# Side-chain substitutions in a minibinder for a RelE domain toxin

The target is a RelE domain protein from Bacteroidota, the toxin component of a toxin-antitoxin system.

Target sequence: MKKRLKKLDINEEVEKKKQYPLFSFKHLQTNISYKDCKETKFFIDFIGRLQKLSELGWEEIRKSQRHSFGMEKIPVKNIKPQCPNFITPDVTHLDVFRATGGNKVFVGLQQENVFHIIFIEGDFGDVYNH

Starting binder sequence: GKEFFEEIAENFVDLSKDEKKKAVKDLVKFIKRHKDYFSSEGDQKFFVPAFSAFLKAFENGDDEEKLDKAFIFLLRQLKEQMQ

The predicted pose of the binder on its target:
């Protein structure tokens, strides 16, 4: 009884994790993404944005407008900086969120529940022409 | 290891402001010293300045509830990305 319930609880927890974003910085391109800690407000607002996206979950993000919490897609060909090797030639579009609720964005690739952040705009337009 | 980060997250709200600042400072030192716990340079290069921003934000007396939630969220993101 307890072993069966514990195993079932583990599977249920795994399925719940798939409903919500986990943000990965493994492929983040830091050479163009942000500045030093002198941008304290930016980091706090950005982390708060990621927190809100994680609370909403993928279903609610999909329903959201792009100017709110929605995710939109842009062609890889429109990305100004060099993409890392993680972005293979078969990837034609990247995913975009607003970074702090303003016009600056962060760009990445969603793979299941993991969002791999690749670029964070330090200045508006650094990553692509809006 | 990872249980250490979760203990910090669970107890963080109840810490005094000075205890919170010390915890953040110790966390930043831990991250800088333990590059081997991270799978990539990108992870460390993001987490160090991000957690350092919280130290400054707590010193400035910003909205503590907002800061607590954002800090705990980021700590749990770090925990999920180790190993």
């Amino acid at each position: 009884m307890k072993k069966r319930l514990k195993k079932l609880d583990i599977n249920e927890e795994v399925e719940k994790k798939k409903q919500y974003p986990l943000f990965s910085f493994k492929h983040l391109q830091t050479n163009i993404s942000y500045k030093d800690c002198k941008e304290t407000k930016f980091f706090i607002d950005f982390i708060g944005r990621l927190q809100k996206l994680s609370e909403l979950g993928w279903e609610e993000i999909r329903k959201s407008q792009r100017h709110s919490f929605g995710m939109e897609k842009i062609p890889v060909k429109n990305i100004k900086p060099q993409c890392p090797n993680f972005i293979t030639p078969d990837v034609t579009h990247l995913d975009v969120f607003r970074a702090t609720g303003g016009n600056k964005v962060f760009v990445g690739l969603q793979q299941e529940n993991v969002f791999h952040i690749i670029f964070i705009e330090g200045d508006f337009g650094d990553v692509y022409n809006h | 290891g990872k249980e250490f980060f979760e203990e910090i997250a669970e107890n963080f709200v109840d810490l005094s402001k000075d205890e919170k600042k010390k915890a953040v400072k110790d966390l930043v030192k831990f991250i800088k010293r333990h590059k081997d716990y991270f799978s990539s340079e990108g992870d460390q290069k993001f987490f160090v300045p991000a957690f350092s921003a919280f130290l400054k934000a707590f010193e400035n007396g910003d909205d503590e509830e907002k800061l607590d939630k954002a800090f705990i969220f980021l700590l749990r993101q770090l925990k999920e990305q180790m190993q």

All structures and effects described here are computed predictions, and none has been checked by experiment.

## Contacts along binder helices 3 and 4

The first mutant changes binder Ala53 to Glu, Lys66 to Arg and Leu74 to Trp. In the parent sequence, meaning the best design so far, Ala53 rests on target Thr40 and Phe43, Lys66 forms a salt bridge with target Asp45, and Leu74 touches target Ile47. The combination is a large predicted loss for binding. Glu53 hydrogen-bonds to target Thr40, Arg66 keeps the bridge and Trp74 reaches target Phe25, but binder Phe46 and Pro49 lose some packing. The bulkier residues may keep the helices from seating closely.

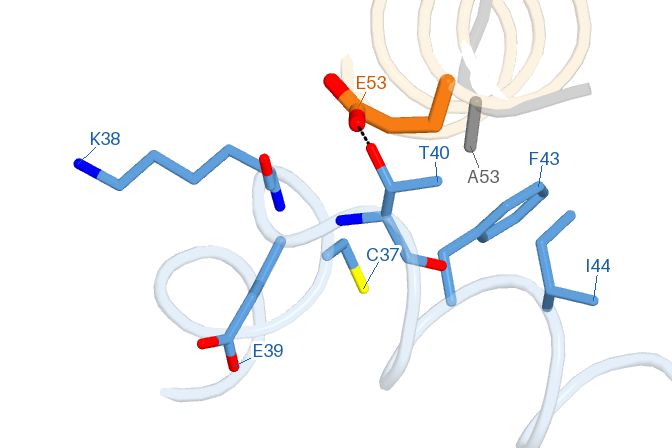
Ala53 to Glu near target Thr40 and Phe43, with the old side chain gray, the new one orange and target residues blue. Here and below, any dashes link polar atoms that lie close in one sampled model; the text follows the consensus of the predictions, so the two can differ.

The next mutant changes binder Gln77, which hydrogen-bonds to the backbone of target Phe23, to Leu. The binder is predicted to hold on about as tightly as the parent sequence does. Leu77 lies against target Phe23 and Phe25, while binder Lys66 loses its salt bridge. Nonpolar packing may offset the lost polar contacts. Gln77 stays.

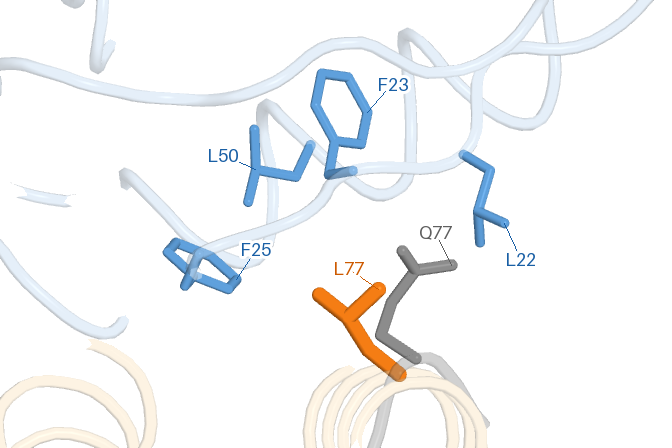
Gln77 to Leu beside target Phe23 and Phe25.

Binder Asp43 to Asn, Lys45 to Arg and Ala57 to Thr come together. Asp43 hydrogen-bonds to the backbone of target Lys26, Lys45 contacts target Thr30 and Tyr34, and Ala57 touches target Ile44. Their predicted effect is to reduce binding sharply. Asn43 and Arg45 preserve the old contacts, but Thr57 only grazes the target, and binder Phe54 leaves target Ile47. Branched threonine may fit poorly here, although this mutant cannot establish that.

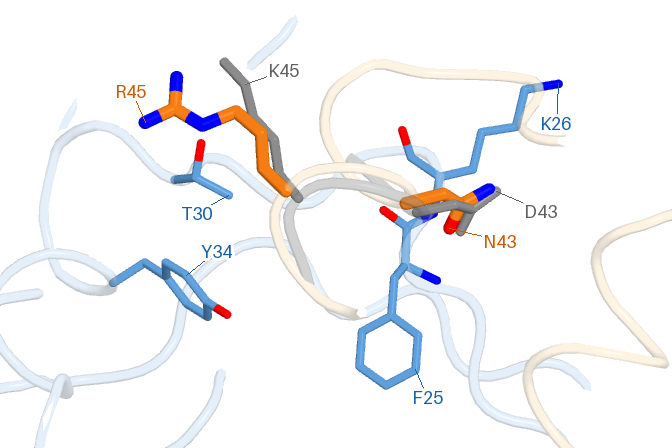
Asp43 to Asn and Lys45 to Arg, with target Phe25, Lys26, Thr30 and Tyr34.

Binder Gln81 to Asn shortens a side chain that hydrogen-bonds to the backbone of target Phe23 and touches target Ser24. Placed in the parent sequence, it leaves predicted binding where it was. The shorter amide gives up Ser24 but makes the same hydrogen bond, which may be why little changes. The substitution is set aside.

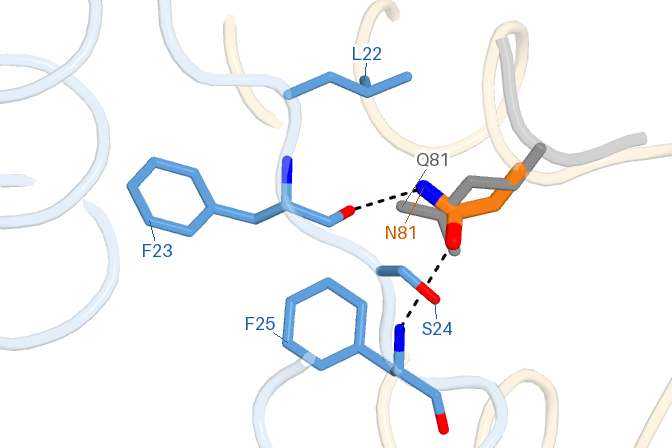
Gln81 to Asn alongside target residues Leu22 to Phe25.

## The hydrophobic face and its rim

Another mutant combines binder Phe54 to Val, Ala57 to Tyr and Phe73 to Ser. Phe54 covers target Ile44 and Ile47, Ala57 touches Ile44, and Phe73 spans target Ile47, Leu50, Gln51 and Ser54. The set is a severe loss for predicted binding. No reliable bound arrangement emerges, so the new contacts are unknown. Removing two aromatic rings while enlarging a small residue plausibly spoils the fit.

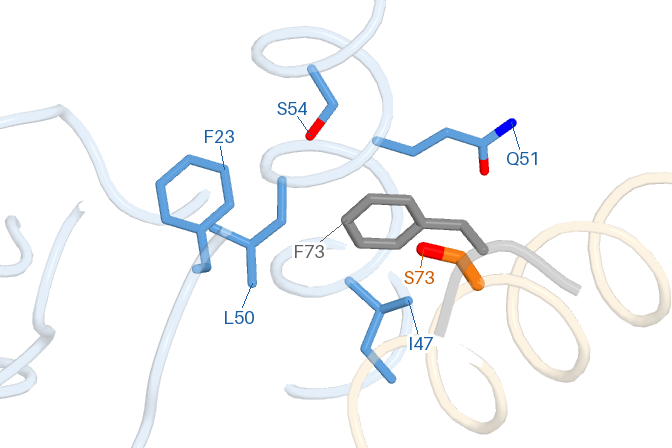
Phe73 to Ser, with target Phe23, Ile47, Leu50, Gln51 and Ser54.

Binder Pro49 to Lys, Lys66 to Arg and Glu80 to Phe follow. Pro49 sits against target Tyr34 and Phe43, Lys66 pairs with target Asp45, and Glu80 pairs with target Lys17 while touching target Leu22. After these substitutions, the binder is expected to grip more tightly than the parent sequence does. Lys49 and Arg66 keep their predecessors' partners, and Phe80 trades the salt bridge for packing on target Leu22 and Val114. Burying that ring may help, as may removing a proline from a helix, but their contributions cannot be separated. This mutant becomes the parent sequence.

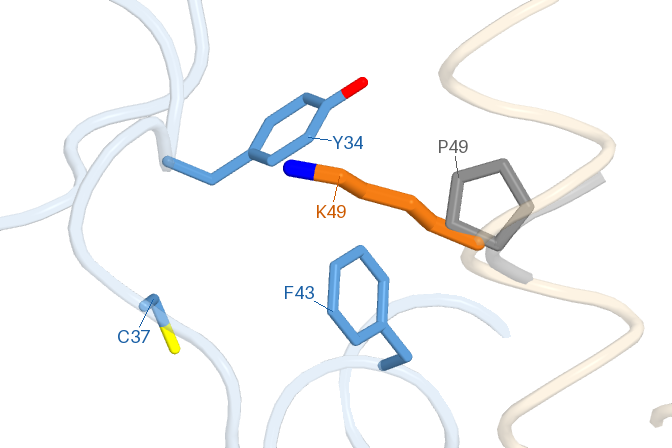
Pro49 to Lys beside target Tyr34, Cys37 and Phe43.

Binder Gln81 to Asn is now tried in this background, where Gln81 hydrogen-bonds to the backbone of target Phe25 and touches target Phe25 and Lys26. What it does here is boost predicted binding. Asn81 bonds to the backbones of both target Phe23 and Phe25, and binder Phe80 gains contact with target Phe23 and Ser24. Since the same substitution was neutral earlier, its benefit probably depends on context, perhaps on letting Phe80 settle closer. Asn81 joins the parent sequence.

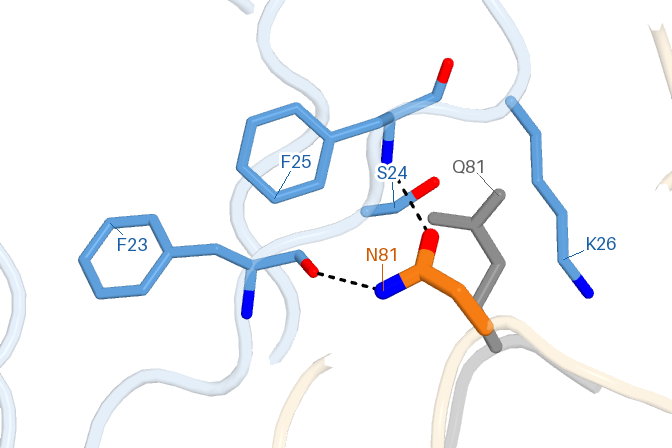
Gln81 to Asn, with target Phe23, Ser24, Phe25 and Lys26.

The next mutant changes binder Phe46 to Val, Lys49 to Val and Ala53 to Arg. Phe46 nestles among target Phe25, Leu28, Phe43, Phe46, Ile47 and Ile120. Lys49 lies on target Tyr34 and Phe43, and Ala53 on target Thr40 and Phe43. Together the substitutions shift predicted binding very unfavorably. Val46 reaches only Phe25 and Leu28, Val49 scarcely meets Phe43, and Arg53 retains alanine's partners. An underfilled hydrophobic pocket is a likely contributor.

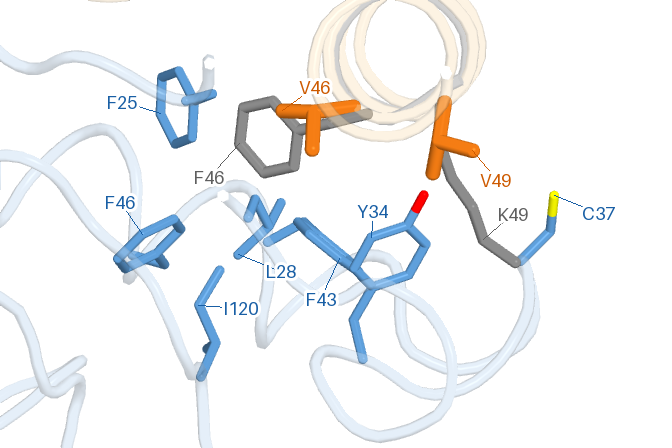
Phe46 to Val and Lys49 to Val, with target Phe25, Leu28, Tyr34, Phe43, Phe46 and Ile120.

Binder Lys2 to Ile, Phe51 to Ala and Gln77 to Ala are tested together. Only Gln77 has a steady target contact, its hydrogen bond to the Phe23 backbone. The mutant is predicted to be binding-neutral. None of the new residues engages the target consistently, which suggests, as Leu77 did, that this hydrogen bond is dispensable. The parent sequence is retained.

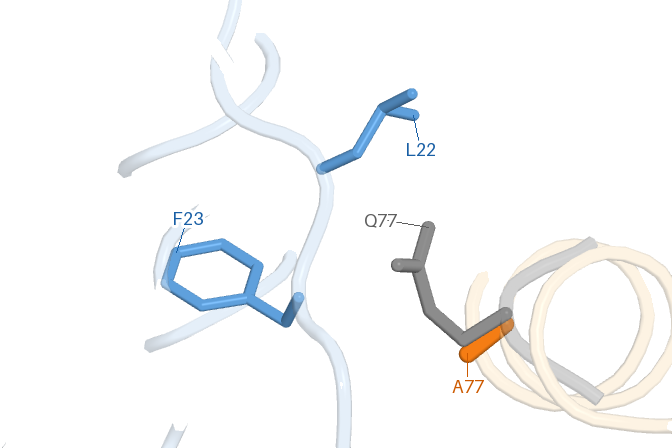
Gln77 to Ala near target Leu22 and Phe23.

Next come binder Phe54 to Leu, Lys69 to Met and Ala70 to Gln. Phe54 covers target Ile44 and Ile47, whereas Lys69 only brushes target Gln51, and Ala70 brushes Ile47 and Gln51. The modelled grip is about as tight as that of the parent sequence. Leu54 covers both isoleucines, Met69 remains marginal, and Gln70 hydrogen-bonds to the Ile44 backbone, while binder Arg66 loses its salt bridge. Gains and losses may cancel, and none of these substitutions is kept.

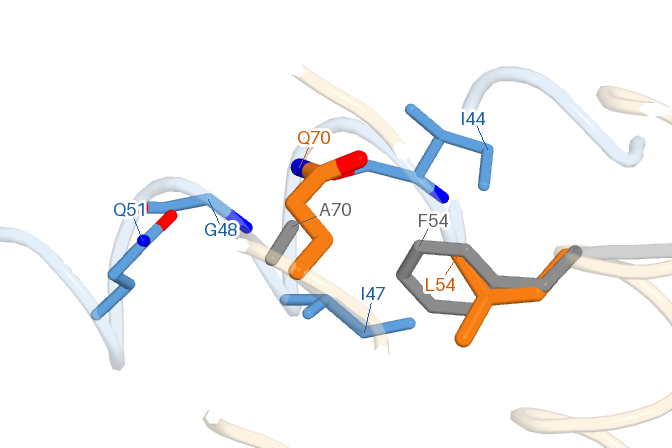
Phe54 to Leu and Ala70 to Gln, with target Ile44, Ile47, Gly48 and Gln51.

## Aromatic side chains and their neighbours

Binder Phe46 to Asn, made alone, replaces the ring lodged in the pocket lined by target Phe25, Leu28, Phe43 and their neighbours. Its predicted effect is to reduce binding. The binder shifts, and Asn46 lies outside the pocket, hydrogen-bonding to target Thr30 and touching target Tyr34. A small polar amide apparently cannot replace the burial of a large nonpolar ring.

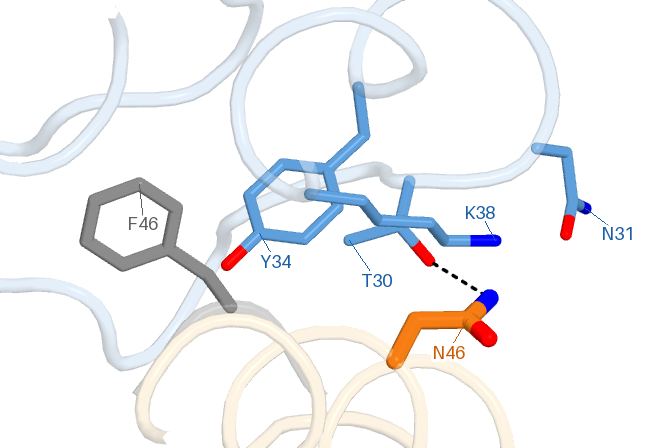
Phe46 to Asn near target Thr30 and Tyr34, with the old binder laid onto the new pose.

Binder Phe73 to Tyr adds a hydroxyl to the ring that contacts target Phe23, Ile47, Leu50, Gln51 and Ser54. In the parent sequence, it leaves computed binding essentially unchanged. Tyr73 hydrogen-bonds to target Ser54 and the Leu50 backbone but gives up Phe23 and Ile47. The partly polar site seems to accept this exchange, and Phe73 stays.

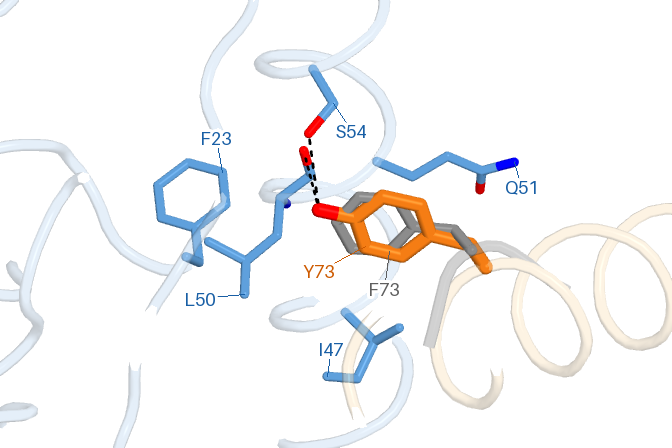
Phe73 to Tyr among target Phe23, Ile47, Leu50, Gln51 and Ser54.

Another mutant joins binder Ser40 to Glu, Phe47 to Ser and Ala57 to Thr. Ser40 skims target Lys26, Phe47 rests on target Phe25, and Ala57 on target Ile44. This is a large predicted loss for binding. Glu40 lies against Lys26, but Ser47 has no steady partner and Thr57 hardly meets Ile44. Both the missing aromatic contact and the branched residue could contribute.

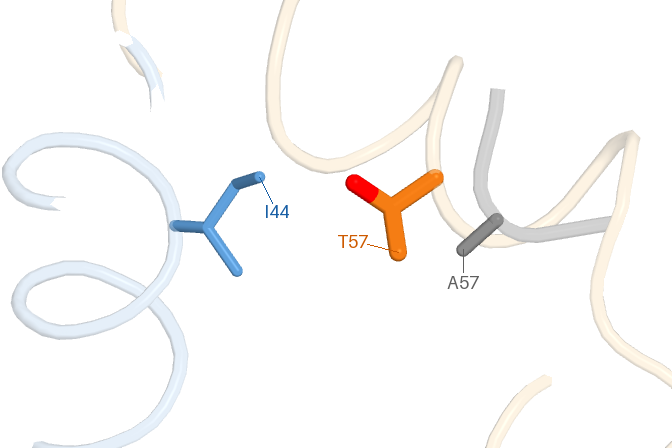
Ala57 to Thr beside target Ile44, with the old binder laid onto the new pose.

In helix 4, binder Arg66 to Leu, Phe73 to Ile and Gln77 to Arg are combined. The old residues supply the bridge to target Asp45, the ring against target Leu50 and its neighbours, and the bond to the target's Phe23 backbone. The binder is predicted to hold on far more loosely than the parent sequence does, and no dependable complex is obtained. Because earlier mutants lost the bridge or the bond at little cost, suspicion falls on the missing ring, though Leu66 and Arg77 may also fit badly.

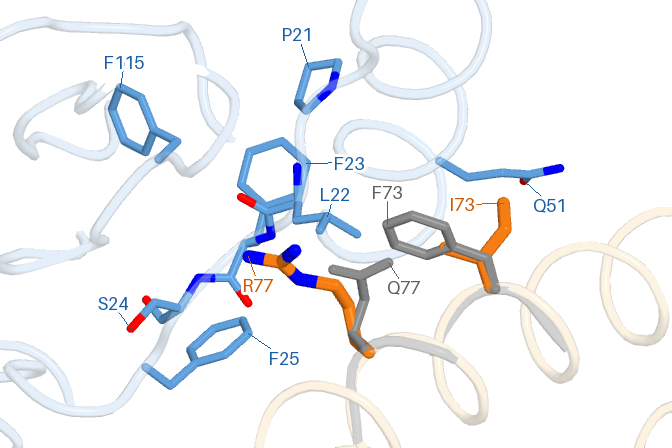
Phe73 to Ile and Gln77 to Arg near target Phe23, Phe25 and Gln51, with the mutant laid onto the earlier design's pose.

Binder Ala53 to Val, Leu67 to Ile and Phe73 to Gln come next. Ala53 touches target Thr40 and Phe43, Leu67 touches target Ile44, and Phe73 stretches from target Phe23 to Ser54. Their joint effect is to reduce predicted binding greatly. The binder moves, Val53 additionally meets Ile44, Ile67 loses steady contact, and Gln73 keeps only target Ile47 and Gln51. Crowding at 53 and reduced coverage at 73 are both plausible causes.

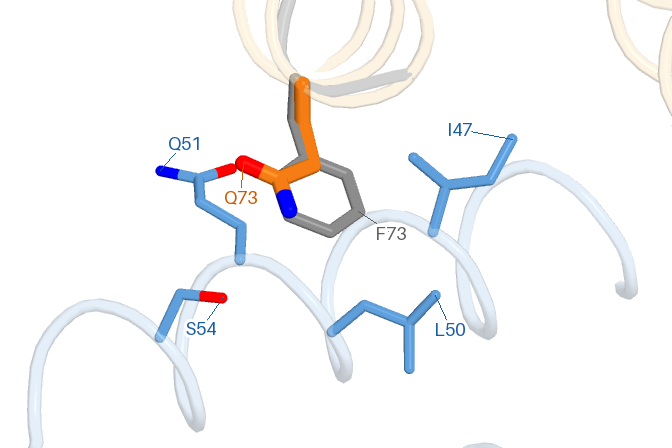
Phe73 to Gln beside target Ile47, Leu50, Gln51 and Ser54, with the old binder laid onto the new pose.

## The ends of binder helix 3

Binder Asp43 to Ala trims a side chain lying against target Phe25 and Lys26. The substitution leaves predicted binding where it was. Ala43 still touches Phe25, and binder Ser40 gains a hydrogen bond to the Lys26 backbone, so the carboxylate seems unnecessary. The parent sequence keeps Asp43.

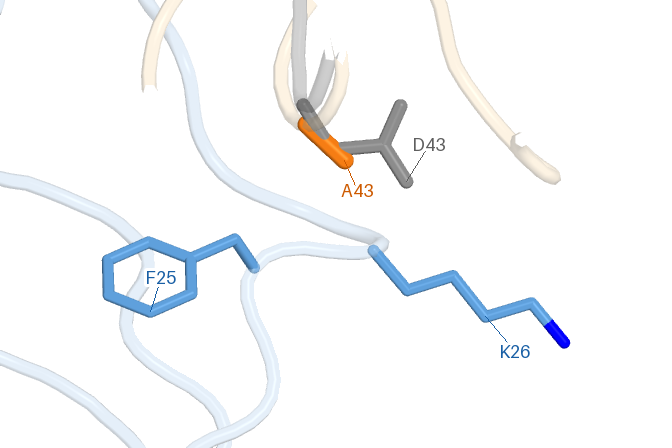
Asp43 to Ala beside target Phe25 and Lys26.

Binder Ala57 to Ser adds a hydroxyl to the methyl group resting on target Ile44. It is binding-neutral in the prediction and is not adopted. Ser57 makes only glancing contact with target Thr40 and Ile44, suggesting that small size matters more here than packing.

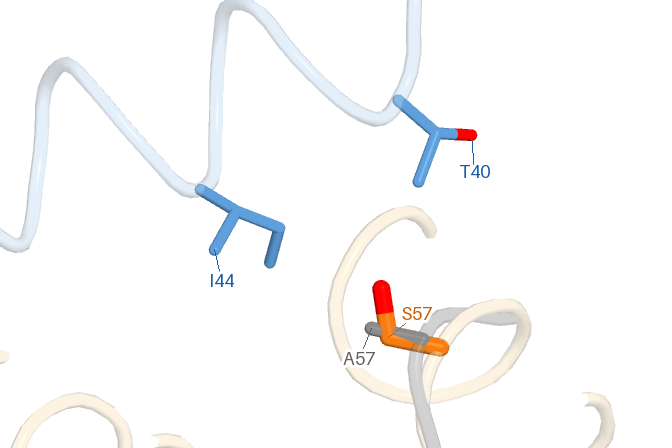
Ala57 to Ser near target Thr40 and Ile44.

## What the target asks of a binder

The best design carries Pro49 to Lys, Lys66 to Arg, Glu80 to Phe and Gln81 to Asn, and is predicted to bind better than the starting sequence, with a confidently modelled interface.

Final binder sequence: GKEFFEEIAENFVDLSKDEKKKAVKDLVKFIKRHKDYFSSEGDQKFFVKAFSAFLKAFENGDDEERLDKAFIFLLRQLKFNMQ

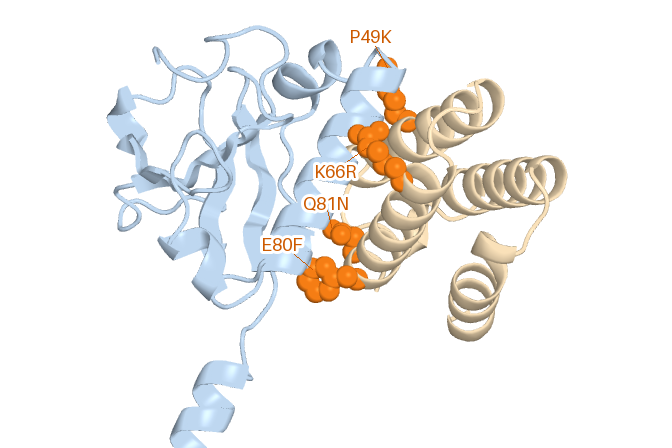
The final complex, with the target pale blue, the binder pale orange and the side chains that differ from the start as orange spheres.

The predictions favor broad hydrophobic coverage. Binder position 46 wants a large nonpolar ring in the pocket around target Phe25, Leu28 and Phe43. Position 73 appears to need an aromatic residue, Phe or Tyr, against target Leu50, Gln51 and Ser54, although its ring was only ever removed alongside other substitutions. Binder Phe47 on target Phe25, and Phe or Leu at 54 over target Ile44 and Ile47, extend this surface.

At the rim, the predictions favor binder Phe80 against target Leu22 and Val114, with Asn81 bonding to the neighbouring target backbone. Lys49 and Arg66 accompany Phe80, but their separate value is unknown. Positions 43 and 77 tolerate alanine.

Small residues look safest at binder positions 53 and 57: every mutant with Glu, Arg or Val at 53, or Thr or Tyr at 57, is predicted to bind far more weakly, though each carries other substitutions too. The predictions argue against crowding these positions or giving up the central aromatic rings, even in exchange for new hydrogen bonds.